The target is a DUF302 domain-containing protein from Cytophagales, possibly a single domain of the full protein.

Target sequence: MPYYSRKLTLPFQDVLEKVTKNLQQQGFGTITIIDVKDTFKQKLSIDFRNYKILSACNPQFAYKAISLESHLGIMMQCNVVVQEHENGEVEVTAVNPLESLDKGIRTTLLNDLALEVDNRLRTALDNLHRLKPEPHTEALPV

Starting binder, a nanobody (VHH): QVQLVESGGGLVQAEGSLRLSCLVSGDDFDYSALGWYRQAPGKQREFVARIYSNDKTKYADSVRGRFTISKDNSKKTLYLQMGSLQPEDTAVYYCRLTSDGDYWGQGTQVTVSS

Backbone model:
Amino acid sequence: MPYYSRKLTLPFQDVLEKVTKNLQQQGFGTITIIDVKDTFKQKLSIDFRNYKILSACNPQFAYKAISLESHLGIMMQCNVVVQEHENGEVEVTAVNPLESLDKGIRTTLLNDLALEVDNRLRTALDNLHRLKPEPHTEALPV
Amino acid sequence: QVQLVESGGGLVQAEGSLRLSCLVSGDDFDYSALGWYRQAPGKQREFVARIYSNDKTKYADSVRGRFTISKDNSKKTLYLQMGSLQPEDTAVYYCRLTSDGDYWGQGTQVTVSS
């Protein structure tokens, strides 16, 4: 599959913050956010669900790749989608860089880099657990 | 396997109050988004309120300030406290649990007379 996903039962903003933090911890220190809901409202006058695209970049890997092949800048950002479904689930979807390279552009120099990027993306998403129950008090006062 | 059983519906006069309960059996209560939906005759089912596993809440605009969602993790029970009820709140109210699966209760009728 060209992507993989995780589903969480936390508020959209909380998941967005967790994803951003996890990506940064994995070396994706440059993150650009496209707010699709806002874009559709502004450009099309359409009300849409919470949907954001995070374009994540690891600058060190980008420098290595572009230095070896100048046109690889077209592939240096990894898109991560965070969206809120009607049922309250928030889904985080990340590109699979190894699957993208299987379309006939794979080279020896790209193997190790793509594997490292894939490992780091997967770690960032795998660390998005369902909220583990903390010991909480009983029900909130009514 | 998850089962949801609503209770607490009934007939109430306008401006009255009612409390709905939803008993959840199964392992997923603590990890789940839990919510209330309602369906008036001839209309599509609509979202009312949701409570997340971290106790944050979301409300439909039509009920904000009048309804309060809450839960009791020890009793595996979801609640909806409905205040300032109006005839347009008349509907079948359903609880919903979302986790790895998506589960609905059978519903409880709420009727608000003018």

The site on the target joins the stretch from Leu8 to Pro11, the helix residue Asp14 and an acidic turn from Glu84 to Glu89, with the loop around Lys132 at its edge. Numbering runs sequentially along each chain and follows no antibody scheme. All structures and outcomes here are computed, not measured.

## Mutant 1: A33I

The binder's Ala33, in CDR1, rests against target Thr9. Does A33I do anything to predicted binding?

Prediction: Yes, it strengthens it greatly. Ile33 keeps the Thr9 contact and also reaches target Gly88 and Glu89. The larger, branched side chain probably fills space that alanine leaves empty between the two target segments. This mutant becomes the running best.

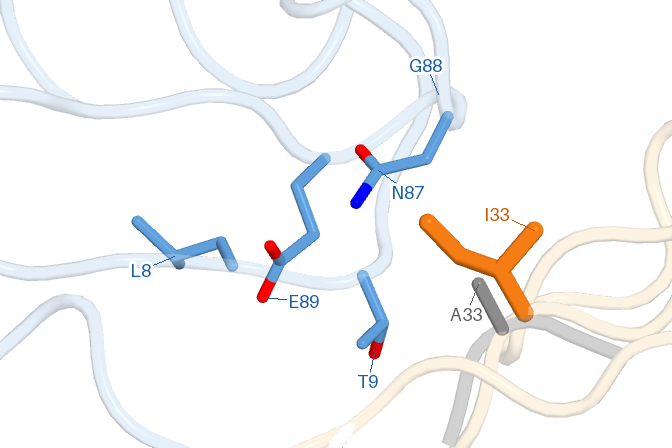
A33I beside target Thr9, Gly88 and Glu89, with the old side chain gray, the new one orange and target residues blue. Here and below, any dashes link polar atoms that lie close in one sampled model; a bond that most other predictions lack is treated as absent in the text.

## Mutant 2: Y31Q and S53A

Binder Tyr31 hydrogen-bonds through its backbone to target Thr9 and lies against Arg130 and Lys132. Binder Ser53, in CDR2, bonds to Thr9 through both backbone and side chain. Would Y31Q with S53A be expected to bind any differently from the running best?

Prediction: Yes, more strongly. Both backbone bonds persist and Ala53 still touches Thr9, while the tyrosine's packing and the serine's side-chain bonds disappear. These losses do not explain the gain, and neither mutation can be credited alone. Both carry forward.

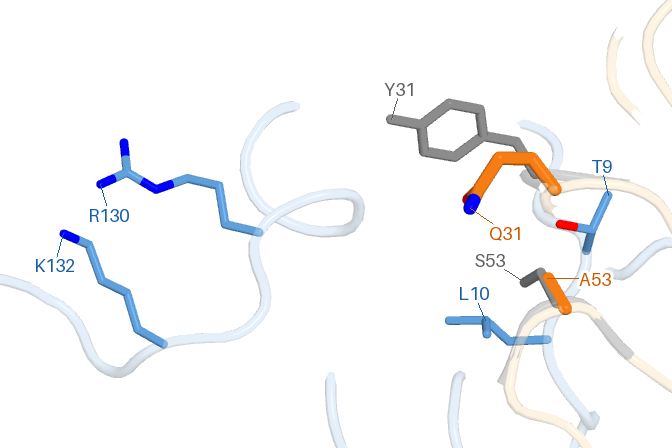
Y31Q and S53A with target Thr9, Leu10, Arg130 and Lys132.

## Mutant 3: Q31E, T98V and D100R

The backbone of binder Gln31 bonds to target Thr9. In CDR3, Thr98 touches target Asn87 and Glu89, while Asp100 has no lasting partner. Do Q31E, T98V and D100R strengthen the binder's modelled hold?

Prediction: Yes, they strengthen it. Glu31 and Val98 keep their predecessors' contacts, Arg100 stays free, and binder Asp102 gains a hydrogen bond to target Asn87. That bond may help, though the individual mutations cannot be separated. All three join the running best.

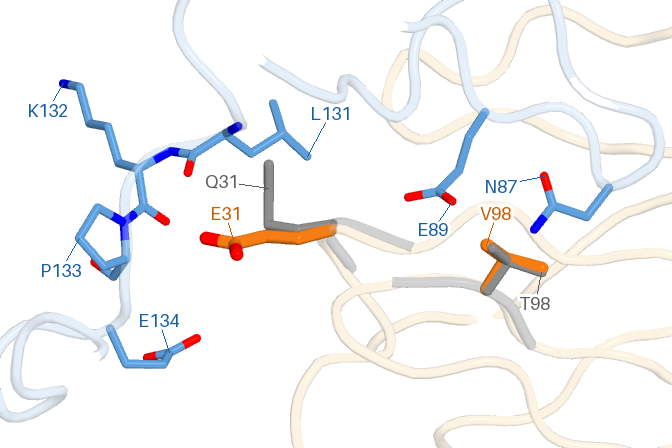
T98V and Q31E near target Asn87, Glu89 and Lys132, with the old binder overlaid on the new pose.

## Mutant 4: I33L, K58R and R96V

Binder Ile33 touches target Thr9, Gly88 and Glu89. Binder Lys58 and Arg96 form salt bridges with target Glu84 and Glu86 respectively, and Arg96 also meets Asn87. Do I33L, K58R and R96V make a better or a worse predicted binder?

Prediction: A much worse one. Arg58 preserves its salt bridge, but Leu33 misses Glu89 and Val96 makes no lasting contact. Losing the charge pair with Glu86 is a plausible cause, perhaps alongside a poorer fit at position 33. The running best stands.

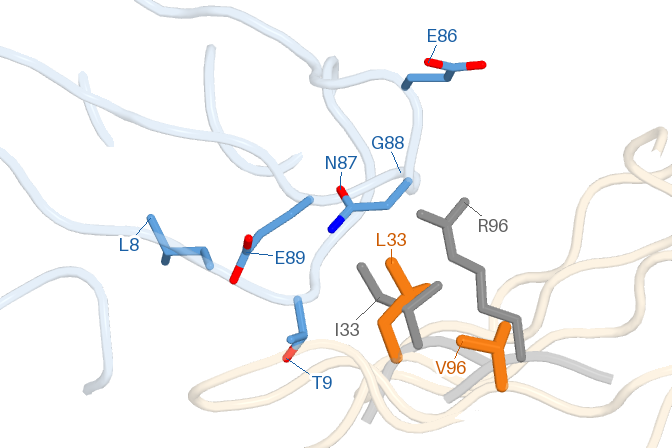
I33L and R96V with target Thr9 and Glu86 through Glu89.

## Mutant 5: S32A and R50L

Binder Ser32 grazes target Thr9, while binder Arg50 hydrogen-bonds to the backbone of target Glu86 and lies against Gly88. What is the expected affinity change for S32A with R50L?

Prediction: A decrease, so neither is kept. Ala32 loses touch with the target, and Leu50 only brushes Asn87 and Gly88. Binder Asp102 gives up its bond to Asn87 and sits near the similarly charged Glu86. Removing a positive hydrogen-bond donor beside this acidic turn may be the main cost.

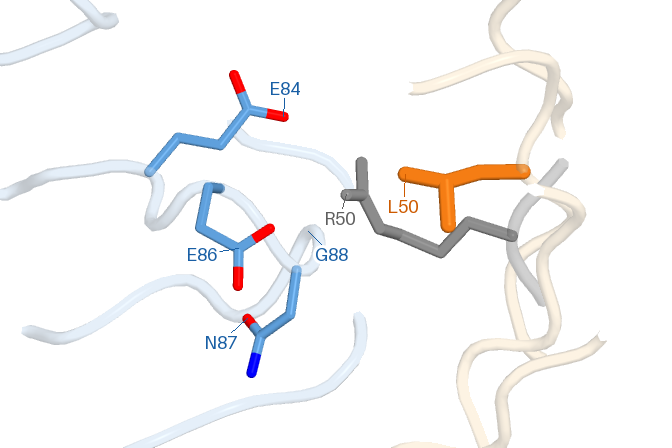
R50L with target Glu84, Glu86, Asn87 and Gly88.

## Mutant 6: K56N

Binder Lys56 lies against target Pro11 and Asp14, forming a salt bridge with the latter. Does K56N affect predicted binding at all?

Prediction: Yes, it weakens it. Asn56 still touches Pro11 but loses Asp14, which suggests that lysine's reach and positive charge matter here. Lys56 stays.

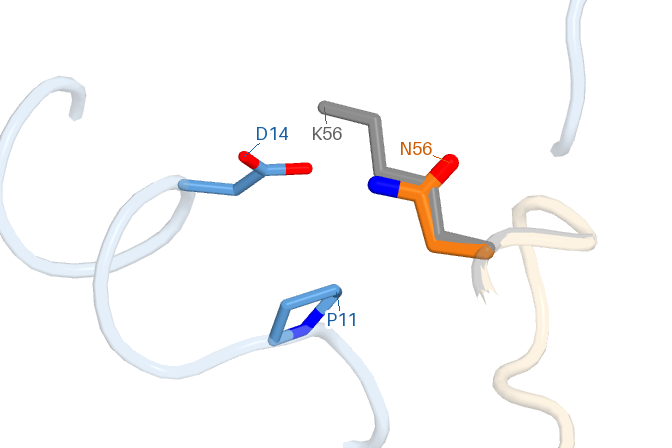
K56N beside target Pro11 and Asp14, with the old binder overlaid on the new pose.

## Mutant 7: I33H

Binder Ile33 sits among target Thr9, Gly88 and Glu89. Would I33H be expected to bind any differently from the running best?

Prediction: Yes, far more weakly. The mutant cannot be placed reliably on the target, so its contacts are unknown. A flat, polar ring may fit badly in a space that suits a compact hydrocarbon. Ile33 is retained.

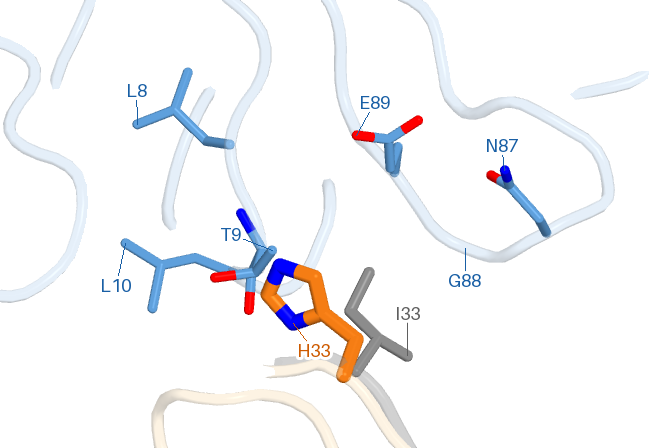
I33H overlaid on the earlier pose, near target Thr9, Gly88 and Glu89.

## Mutant 8: R96E and V98T

Binder Arg96 pairs with target Glu86 and touches Asn87, while binder Val98 meets Asn87 and Glu89. Do R96E and V98T tighten the modelled hold on the target?

Prediction: No, it gets much weaker, and both are dropped. The binder adopts a different pose, with Glu96 pairing with target Arg6 and Arg122, and Thr98 touching target Tyr4 and bonding to Arg122. Threonine occupies position 98 in earlier designs at the original site, so repulsion between Glu96 and the acidic turn is the likelier cause.

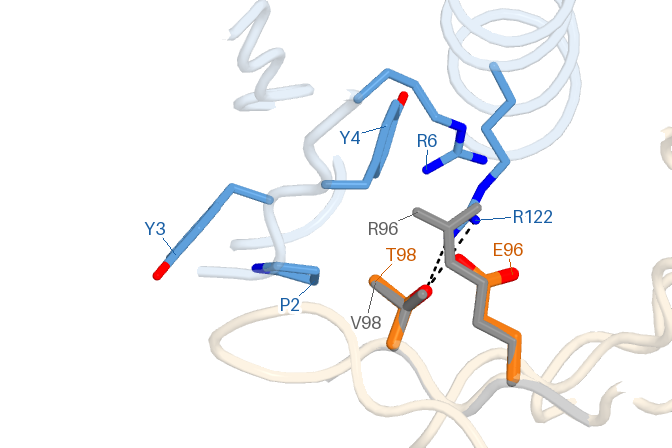
V98T and R96E near target Tyr4, Arg6 and Arg122, with the old binder overlaid on the new pose.

## Mutant 9: Y52K and V98K

Binder Tyr52 rests on target Leu10 and Pro11 and hydrogen-bonds to Glu84. Binder Val98 touches target Asn87 and Glu89. Is the binder predicted to be better or worse with Y52K and V98K?

Prediction: Far worse, with no dependable binding pose. Although lysines complement the site's charge, they probably cannot replace the packing of the ring and the valine. The mutations' separate effects are unknown, and neither carries forward.

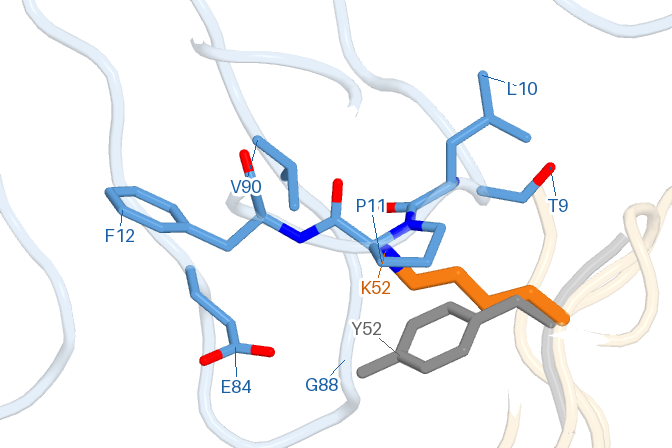
Y52K overlaid on the earlier pose, near target Leu10, Pro11 and Glu84.

## Mutant 10: I33R

Binder Ile33 contacts target Thr9 and Gly88 as well as the acidic Glu89. What affinity change is expected for I33R?

Prediction: A large decrease. No trustworthy arrangement of the complex emerges. Arginine is probably too long and too polar for this space, even with a glutamate nearby. The running best is unchanged.

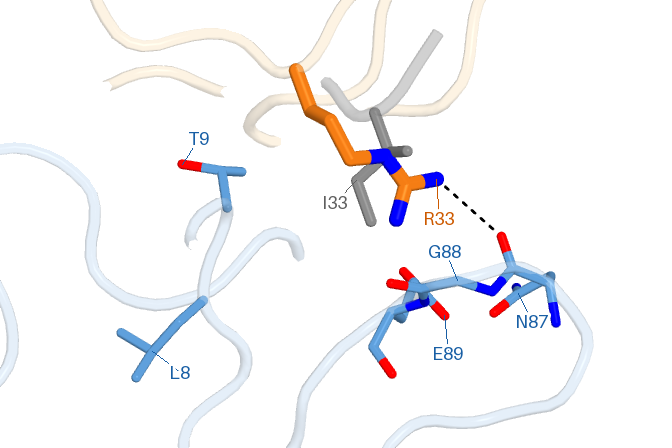
I33R with target Thr9, Gly88 and Glu89.

## Mutant 11: R50Y and N54I

Binder Arg50 bonds to the target's Glu86 backbone and touches Gly88. Binder Asn54 meets target Leu10 and Pro11 and hydrogen-bonds to Asp14. Do R50Y and N54I do anything to computed binding?

Prediction: Yes, they weaken it sharply, leaving the binder's position uncertain. Isoleucine's side chain cannot hydrogen-bond to Asp14, and tyrosine lacks arginine's charge and flexibility, so either could be responsible. Both are set aside.

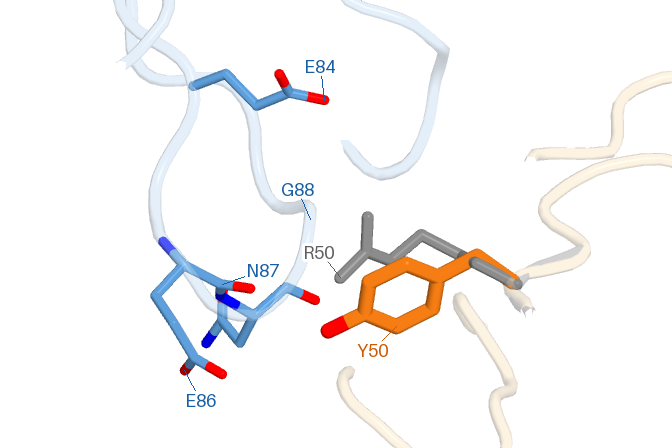
R50Y overlaid on the earlier pose, near target Glu84, Glu86 and Gly88.

## Mutant 12: R50K and N54D

Binder Arg50 and Asn54 donate hydrogen bonds to the target's Glu86 backbone and Asp14 respectively. Would R50K with N54D change how the binder is predicted to bind?

Prediction: Yes, it binds much more weakly. Lys50 pairs with target Glu84 instead, and Asp54 keeps Leu10 but puts a negative charge next to Asp14. Elsewhere on the binder, Ile33 loses Glu89, Tyr52 loses its bond to Glu84, and Lys56 no longer packs against Asp14. Repulsion and the switch of partner may together unsettle the interface. Neither mutation is kept.

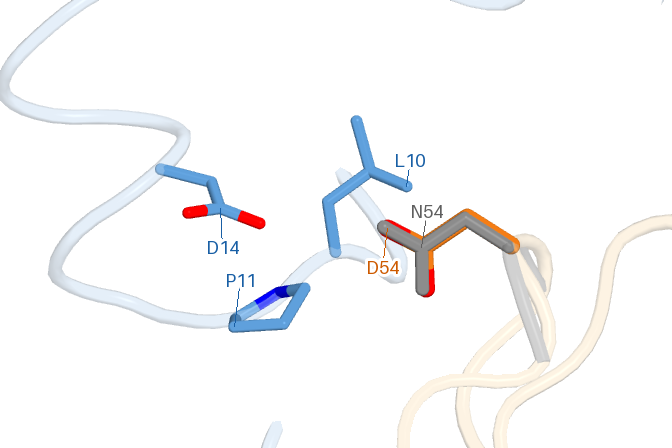
N54D near target Leu10, Pro11 and Asp14, with the old binder overlaid on the new pose.

## Mutant 13: D30G

Asp30, in the binder's CDR1, has no consistent contact with the target. Does D30G strengthen the modelled hold?

Prediction: No, it stays roughly where it is. Gly30 has no regular partner either, which probably explains the indifference. The running best keeps Asp30.

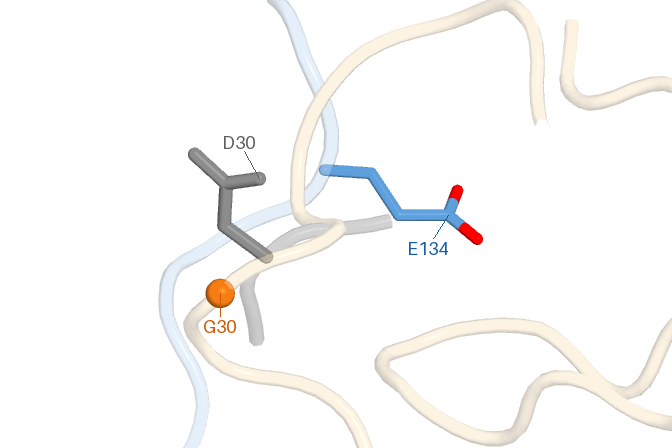
D30G with target Glu134.

## Mutant 14: Y52L and R100Y

Binder Tyr52 engages target Leu10, Pro11 and Glu84, whereas binder Arg100 has no settled contact. Do Y52L and R100Y give a better or a worse predicted binder?

Prediction: A far worse one, which cannot be positioned with confidence. Suspicion falls on losing Tyr52's ring and hydroxyl, though R100Y may contribute. The running best stands.

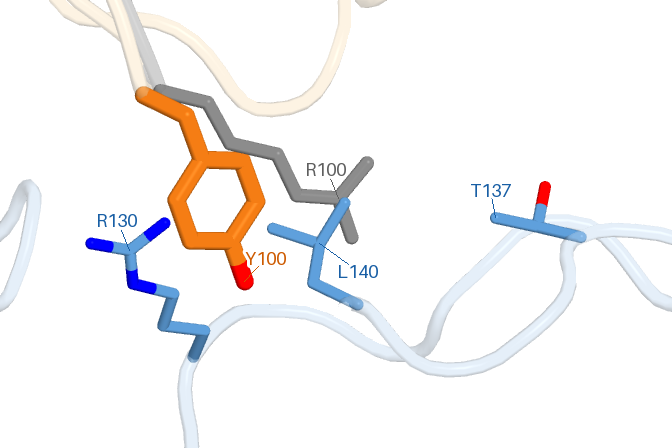
R100Y overlaid on the earlier pose, with target Arg130, Thr137 and Leu140.

## Mutant 15: Y52M

The ring of binder Tyr52 covers target Leu10 and Pro11, and its hydroxyl bonds to Glu84. What is the expected affinity change for Y52M alone?

Prediction: A decrease. Met52 still touches Leu10 and Pro11 but makes no bond to Glu84. Hydrophobic contact thus seems to be only part of what tyrosine supplies, and Tyr52 stays.

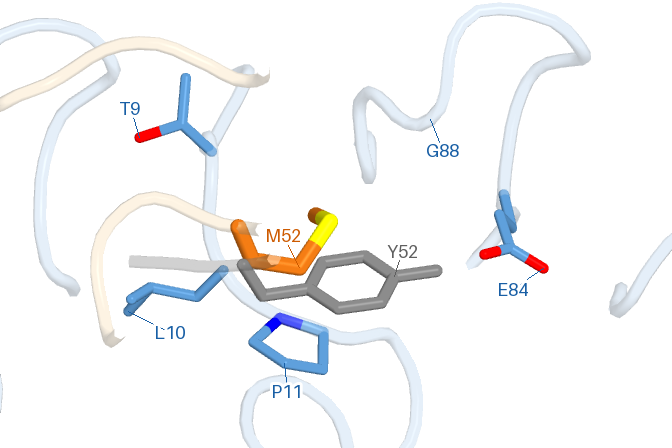
Y52M with target Leu10, Pro11 and Glu84.

## Mutant 16: S32G and I33Y

Binder Ser32 skims target Thr9, and binder Ile33 nestles against Thr9, Gly88 and Glu89. Do S32G and I33Y have any effect on predicted binding?

Prediction: Yes, they weaken it greatly, and no reliable pose is found. Tyrosine may crowd the space at position 33, while glycine may loosen CDR1. Neither is adopted.

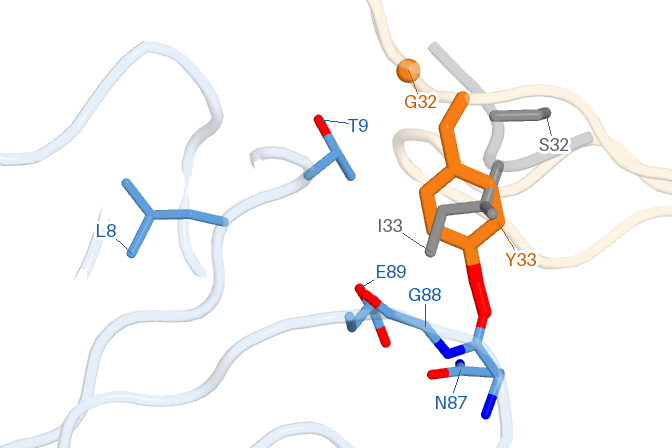
I33Y and S32G with target Thr9, Gly88 and Glu89.

## What this target wants

The best design overall is mutant 3, carrying Y31E, A33I, S53A, T98V and D100R relative to the start. It is predicted to bind far better than the starting nanobody, with moderate confidence in the modelled interface.

Final sequence: QVQLVESGGGLVQAEGSLRLSCLVSGDDFDESILGWYRQAPGKQREFVARIYANDKTKYADSVRGRFTISKDNSKKTLYLQMGSLQPEDTAVYYCRLVSRGDYWGQGTQVTVSS

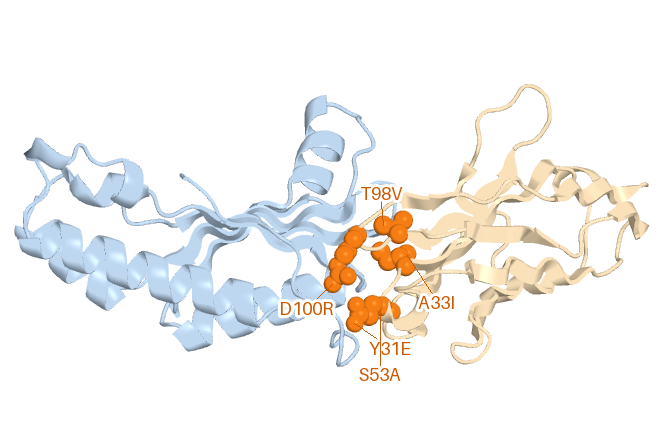
The final complex, with the target pale blue, the binder pale orange and side chains that differ from the start as orange spheres.

The predictions favor a compact, branched hydrophobic side chain at binder position 33, between target Thr9 and the turn at Gly88 and Glu89. Isoleucine there gives the only gain traced to a single mutation. At binder position 52 they favor tyrosine, which both covers target Leu10 and Pro11 and bonds to Glu84.

Around this core, the predictions favor positive charges and hydrogen-bond donors: binder Lys56 and Asn54 facing target Asp14, Lys58 facing Glu84, and Arg50 and Arg96 facing Glu86. Of these, only Lys56 is tested alone. The best design also has backbone bonds from binder positions 31 and 53 to target Thr9, and holds target Asn87 with Val98 and Asp102.

The predictions argue against rings or long charged side chains at binder position 33, and against giving up Tyr52 or Lys56. Combined mutants also caution against acidic residues at positions 54 and 96. Adding positive charge is not enough by itself, as it appears to help where the side chain reaches an acidic partner without disturbing the packing.